Q: The target is an HMA domain-containing protein from Clostridium: MKAVLKVCDMVTYKDVSNIRNAISNNEGVLACQIRPENKEVEIVYDTYFIDIDDIVASIEDKGYTVI

The starting nanobody, numbered sequentially, is: EVQLLESGGGEVQPGGSLRLSCAASGFTLSDHSMSWYRQAPGKQREWVSTIKSSGTTRYAESVKGRFTISRDNAKNTLYLQMSSLRAEDTAVYYCAALFLRRSPSSPSEIRVEKYWGQGTLVTVKP

The two are predicted to dock like this:
Amino acid sequence: MKAVLKVCDMVTYKDVSNIRNAISNNEGVLACQIRPENKEVEIVYDTYFIDIDDIVASIEDKGYTVI
Amino acid sequence: EVQLLESGGGEVQPGGSLRLSCAASGFTLSDHSMSWYRQAPGKQREWVSTIKSSGTTRYAESVKGRFTISRDNAKNTLYLQMSSLRAEDTAVYYCAALFLRRSPSSPSEIRVEKYWGQGTLVTVKP
């Protein structure tokens, strides 16, 4: 499954790194590409292991808001 | 039109209880992941709890054992039962619905969108 989400407070390269790490720590995440210019995060994941709600929660647990 | 309307906020003593409600219209609540967030003065909005469309629940560590998320599908309403309230629980509480939309240009791709209510104030007196 491929999903795109936006993170409104992704500003610095540190924010990008934090968000990528939060996503990648989830079992079932296969790929993650971040486009900070559009505030977009593209995720390829296996729905057998994880759903998008859990990925969103992982980002928001780090203090970022998915919009 | 998607709308979320929170209610049930108020003033309460430490150790007290409140139940928040979020009435949903324009969509079937049980088809979506539904969440509560809160925002204390001068702080960022923080996640509190989620109930998935499957019925599975998750809680932030700061509220585990004290808060219970639930829903009434017949009333299309989300609830947050709060107990053992503390001063640090004082905040505006928001409900939100997670929407997944197919991209028209890439049918195997979904886009994540979130819809928010206006919030209800909970004040735990010192």

A: All structures and outcomes here are computed predictions, not measurements.

Q: The first step makes p.Ser103Ile, p.Ser108Asn and p.Glu113Thr in the binder's CDR3. Ser103 has no stable contact, Ser108 grazes target Met1 and Lys2, and Glu113 grazes target Ile67. Do these substitutions reduce predicted affinity?

A: No, it seems to increase, and this becomes the template for further changes. Asn108 forms a backbone-to-backbone hydrogen bond with target Lys2, while the other positions gain no contacts. That bond may help, but the three effects cannot be separated.

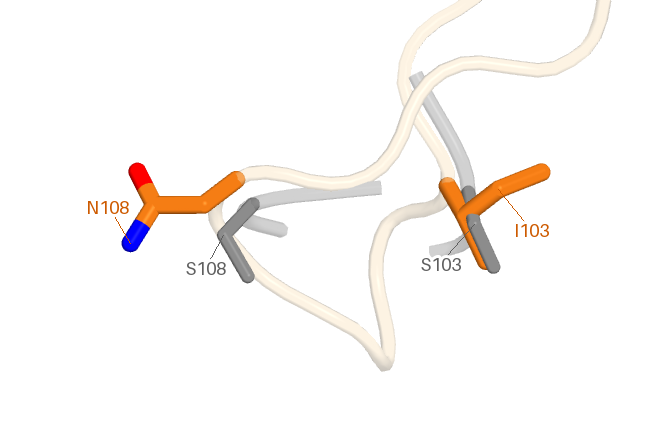
Close-up of p.Ser108Asn and p.Ser103Ile, with old side chains gray, new ones orange and target residues, wherever near enough to appear, blue. Dashes in these pictures mark polar contacts in a single prediction; a bond that most other predictions lack is treated as absent in the text.

Q: Binder Arg58 packs against target Ala57 and forms a salt bridge with Asp61, Leu100 meets target Ile52, and Arg111 pairs with target Glu40. Quick check on p.Arg58Phe, p.Leu100Phe and p.Arg111Trp: gain, loss, or wash?

A: A predicted loss. Phe58 only brushes target Asp54, Phe100 still meets target Ile52, and Trp111 lies against target Val4 and Glu40. Aromatic packing probably fails to replace the salt bridges.

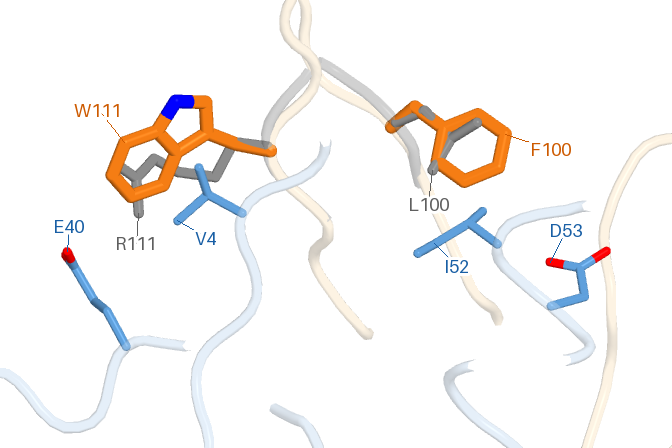
Here are p.Arg111Trp and p.Leu100Phe with target Val4, Glu40, Ile52 and Asp53.

Q: Would the template bind better or worse after p.Arg58Asn alone, changing the partner of target Ala57 and Asp61?

A: Worse, the prediction says. Asn58 keeps neither contact, which suggests that arginine's reach and positive charge suit this acidic helix.

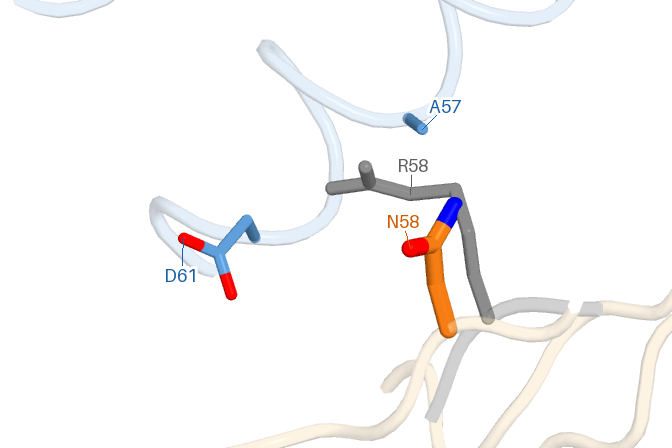
Target Ala57 and Asp61 appear beside p.Arg58Asn.

Q: Binder Ile103 has no regular partner, Thr113 grazes target Ile67, and Ile110 touches target Ala3 while pairing backbones with Lys2 and Val4. Claim: the p.Ile103Asp, p.Ile110Leu, p.Thr113Ile variant binds about like the template. True or false?

A: False; predicted binding is worse. Leu110 keeps those contacts and adds target Met1, while Asp103 and Ile113 make no lasting ones. The contacts don't clearly explain the decline.

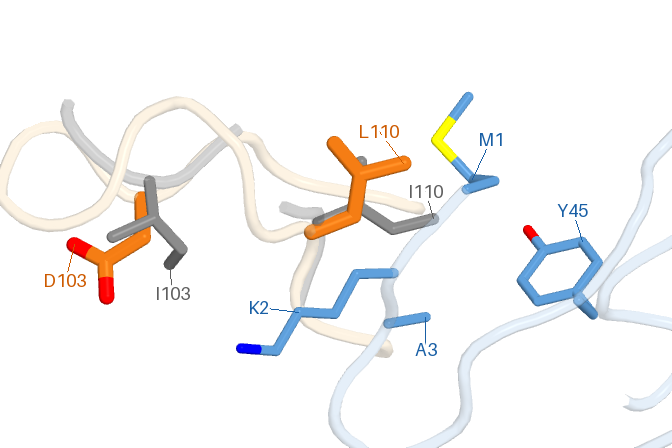
Shown are p.Ile110Leu and p.Ile103Asp with target Met1, Lys2, Ala3 and Tyr45.

Q: Binder Leu98 just brushes target Asp53. Does p.Leu98Ile tend to improve or spoil binding?

A: It is predicted to spoil it. Ile98 skims target Asp53 and Val56. Branching nearer the backbone may fit less well, though the contacts reveal little.

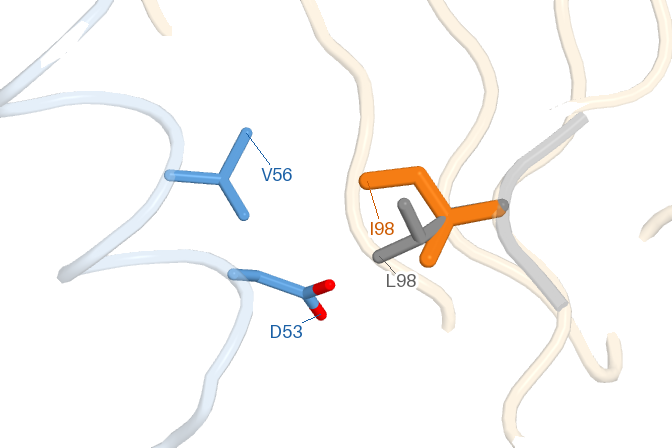
Target Asp53 and Val56 accompany p.Leu98Ile.

Q: Binder Lys52 forms salt bridges with target Asp51 and Asp54 and rests against Asp53. Binder Lys114 pairs with target Glu60 and touches Val66, hydrogen-bonding to its backbone. Do p.Lys52Tyr and p.Lys114Ile reduce affinity?

A: Yes, predicted affinity falls sharply. No reliable bound arrangement emerges, plausibly because the acidic surface loses both positive partners.

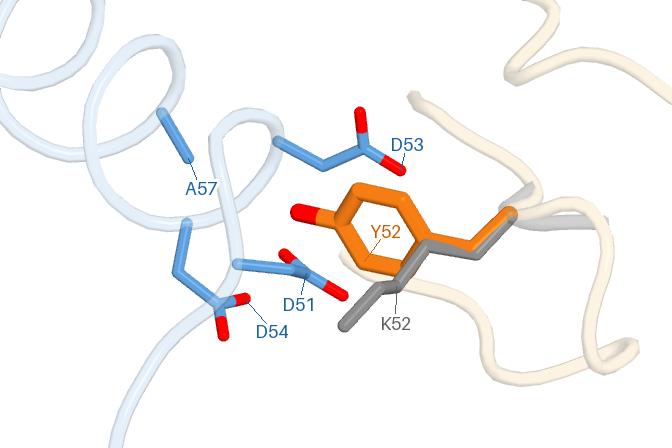
Overlaid on the template's pose, p.Lys52Tyr appears with target Asp51, Asp53, Asp54 and Ala57.

Q: Binder Ser54 in CDR2 and Ser105 in CDR3 make no consistent target contact. For p.Ser54Asp with p.Ser105Gly: gain, loss, or wash?

A: A predicted gain, and both enter the template. Neither new residue engages the target, so contacts offer no explanation; altered loop shape is one possibility.

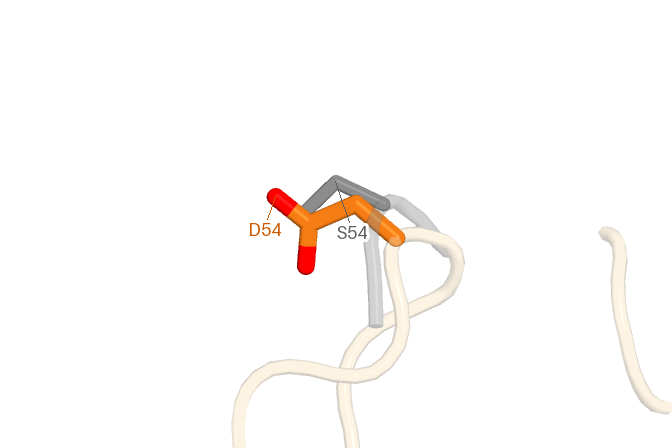
The site of p.Ser54Asp has no target residue near enough to draw.

Q: Binder Asn108 pairs its backbone with target Lys2. Would binding be better or worse after p.Asn108Ile?

A: Worse, by prediction. Ile108 retains the hydrogen bond, so that cannot explain the difference. A polar side chain may suit the loop better.

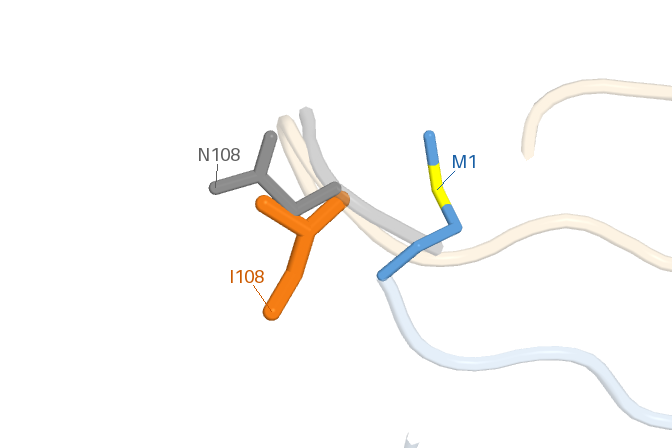
Target Met1 is drawn with p.Asn108Ile.

Q: Back to binder Lys52, the partner of target Asp51, Asp53 and Asp54. Claim: the p.Lys52Asn variant and the template bind about equally. True or false?

A: False; the variant is expected to bind far worse. Asn52 loses the salt bridges and scarcely reaches target Asp53. This lone substitution suggests that the aspartate cluster needs a long, positive side chain.

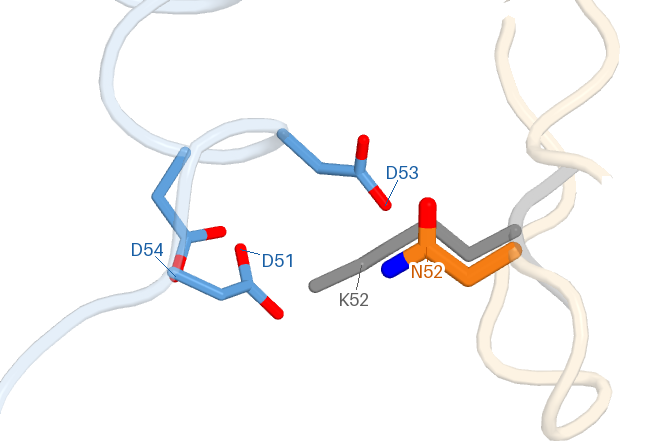
Here is p.Lys52Asn beside target Asp51, Asp53 and Asp54.

Q: Binder Glu109 touches target Lys2 and sits near the similarly charged Glu42. Binder Arg58 and Lys114 pair with target Asp61 and Glu60. Do p.Arg58Tyr, p.Glu109Thr and p.Lys114Ile improve or spoil binding?

A: They spoil it badly in the prediction, which cannot place the binder with confidence. Removing the salt bridges probably outweighs any relief from repulsion.

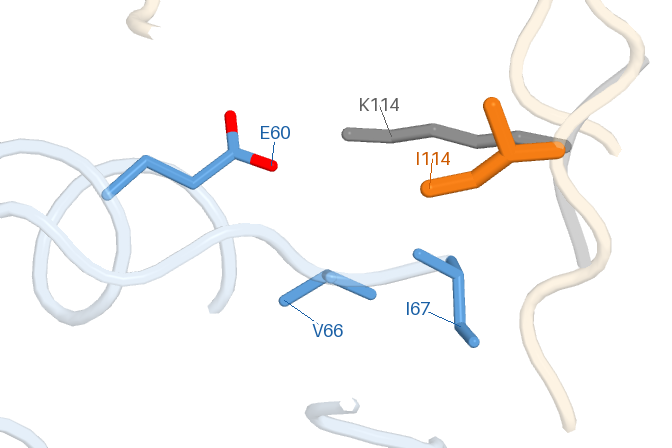
Laid onto the template's pose, p.Lys114Ile appears with target Glu60, Val66 and Ile67.

Q: Binder Val112 pairs backbones with target Val4 and nestles against Leu5 and Ile52, while binder Lys52 holds the aspartate cluster. Do p.Lys52His and p.Val112Lys reduce affinity?

A: Yes, computed affinity drops steeply, leaving no trustworthy complex. Histidine is shorter than lysine and mostly neutral, and Lys112 would bring charge into a hydrophobic patch. Either could be responsible.

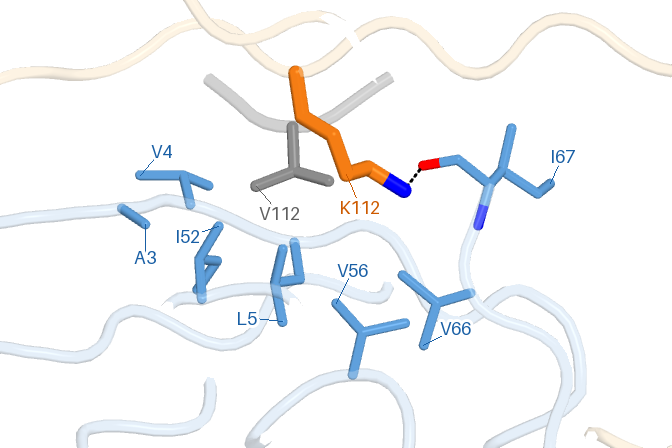
The view of p.Val112Lys includes target Val4, Leu5, Ile52 and Val56.

Q: Binder Arg101, in CDR3, has no persistent target contact. Quick check on p.Arg101Ile: gain, loss, or wash?

A: A modelled gain, so it joins the template. Ile101 has no persistent contact either, so the benefit may be indirect.

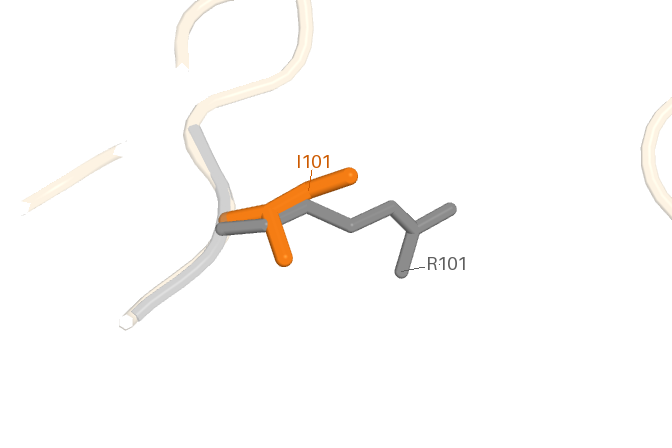
The site of p.Arg101Ile appears without nearby target residues.

Q: Binder Arg58 contacts target Ala57 and Asp61, Glu109 meets target Lys2, and Lys114 holds target Glu60 and Val66. Would binding be better or worse after p.Arg58Val, p.Glu109Leu and p.Lys114Val?

A: Far worse in prediction, with the binder's placement uncertain. Valines cannot form salt bridges to the acidic helix, which is a likely cause.

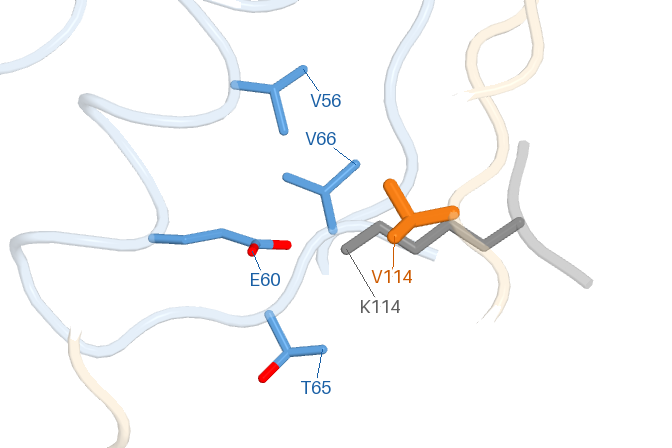
Target Val56, Glu60, Thr65 and Val66 accompany p.Lys114Val.

Q: Binder Ser53, in CDR2, lacks a stable target partner. Claim: the p.Ser53Ala variant and the template bind about equally. True or false?

A: True, as modelled, and the template keeps serine. Ala53 also lacks a partner, so the hydroxyl seems dispensable.

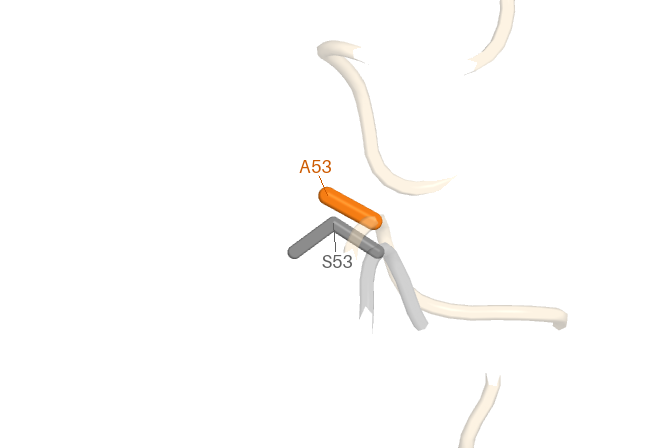
Here is p.Ser53Ala, with no target residue in range.

Q: Binder Leu98 rests against target Asp53, Glu109 against target Lys2, and Arg58 spans target Ala57 and Asp61. Do p.Arg58Ile, p.Leu98Asp and p.Glu109Ala improve or spoil binding?

A: They greatly spoil predicted binding. Ala109 still touches target Lys2, and Ile58 keeps target Ala57 but lacks the salt bridge. Asp98 puts negative charge beside target Asp53, probably repelling it. Binder Lys114 also loses its hydrogen bond to target Val66.

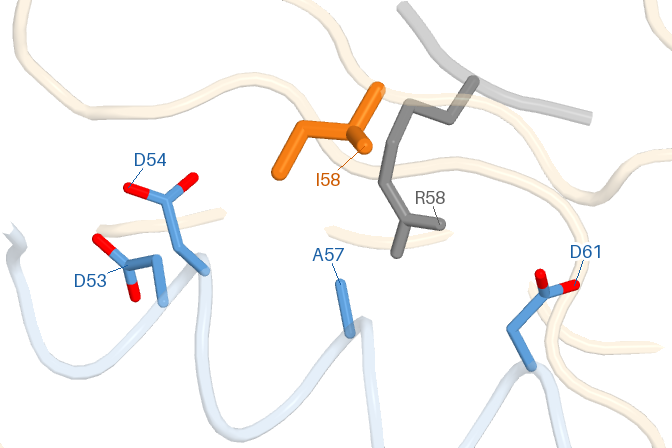
Target Asp53, Asp54, Ala57 and Asp61 appear with p.Arg58Ile.

Q: Binder Ser33, in CDR1, hydrogen-bonds to target Asp53, which binder Leu98 also touches, and Ile110 packs against target Ala3. Do p.Ser33Asn, p.Leu98Trp and p.Ile110Asn reduce affinity?

A: Yes, expected affinity decreases greatly. Asn33 keeps the hydrogen bond, and Trp98 lies against target Asp53 and Val56. Asn110 retains backbone pairing but loses the packing, and binder Lys52 loses its bridge to target Asp51. Those losses may matter, though no substitution is isolated.

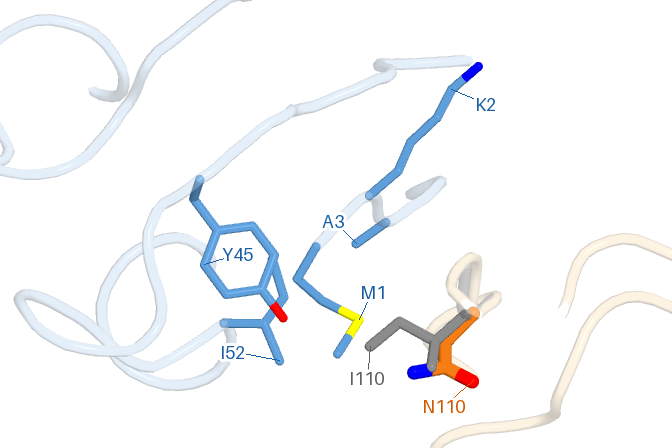
The view of p.Ile110Asn includes target Lys2, Ala3, Tyr45 and Ile52.

Q: Binder Leu100 and Val112 both touch target Ile52, and Val112 also meets target Val4 and Leu5. For p.Leu100Ile with p.Val112Leu: gain, loss, or wash?

A: A predicted loss. Leu112 preserves valine's contacts, but Ile100 hardly reaches target Ile52. Shape seems to matter here as well as hydrophobicity.

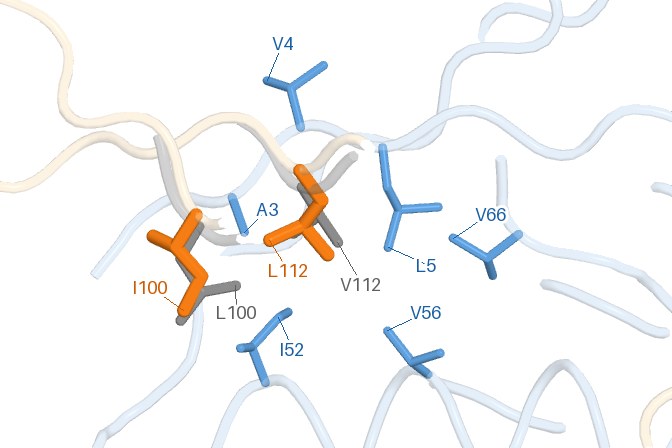
Shown are p.Val112Leu and p.Leu100Ile with target Val4, Leu5, Ile52 and Val56.

Q: Which design comes out best?

A: The template carrying p.Ser54Asp, p.Arg101Ile, p.Ser103Ile, p.Ser105Gly, p.Ser108Asn and p.Glu113Thr. It is predicted to bind far better than the start, with moderate confidence in its interface: EVQLLESGGGEVQPGGSLRLSCAASGFTLSDHSMSWYRQAPGKQREWVSTIKSDGTTRYAESVKGRFTISRDNAKNTLYLQMSSLRAEDTAVYYCAALFLIRIPGSPNEIRVTKYWGQGTLVTVKP

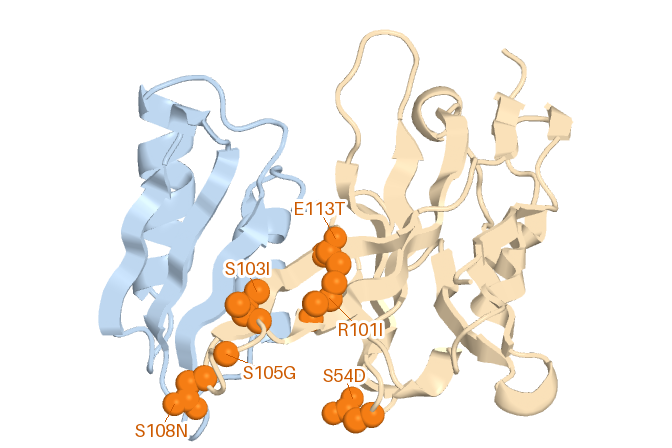
The final complex has the target pale blue, the binder pale orange and side chains that differ from the start as orange spheres.

Q: What does this target want from a binder?

A: The predictions favor long, positive side chains facing its acidic surface: binder Lys52 at target Asp51 and Asp54, Arg58 at target Asp61, Lys114 at target Glu60, and Arg111 at target Glu40. Single substitutions support the first two; the others change only in combination. Binder Ser33 and Tyr37 add hydrogen bonds to target Asp53 and Glu60.

They also favor a CDR3 whose backbone at Asn108, Ile110 and Val112 pairs with the target strand at Lys2 and Val4. Closely fitting aliphatic side chains complete the interface: binder Ile110 on target Ala3, Val112 and Leu100 around target Ile52, and Leu98 against target Asp53.

The predicted gains come from loop positions whose side chains have little direct contact. Within the interface, the predictions argue against removing positive charges, adding charge at binder positions 98 or 112, or treating leucine, isoleucine and valine as interchangeable.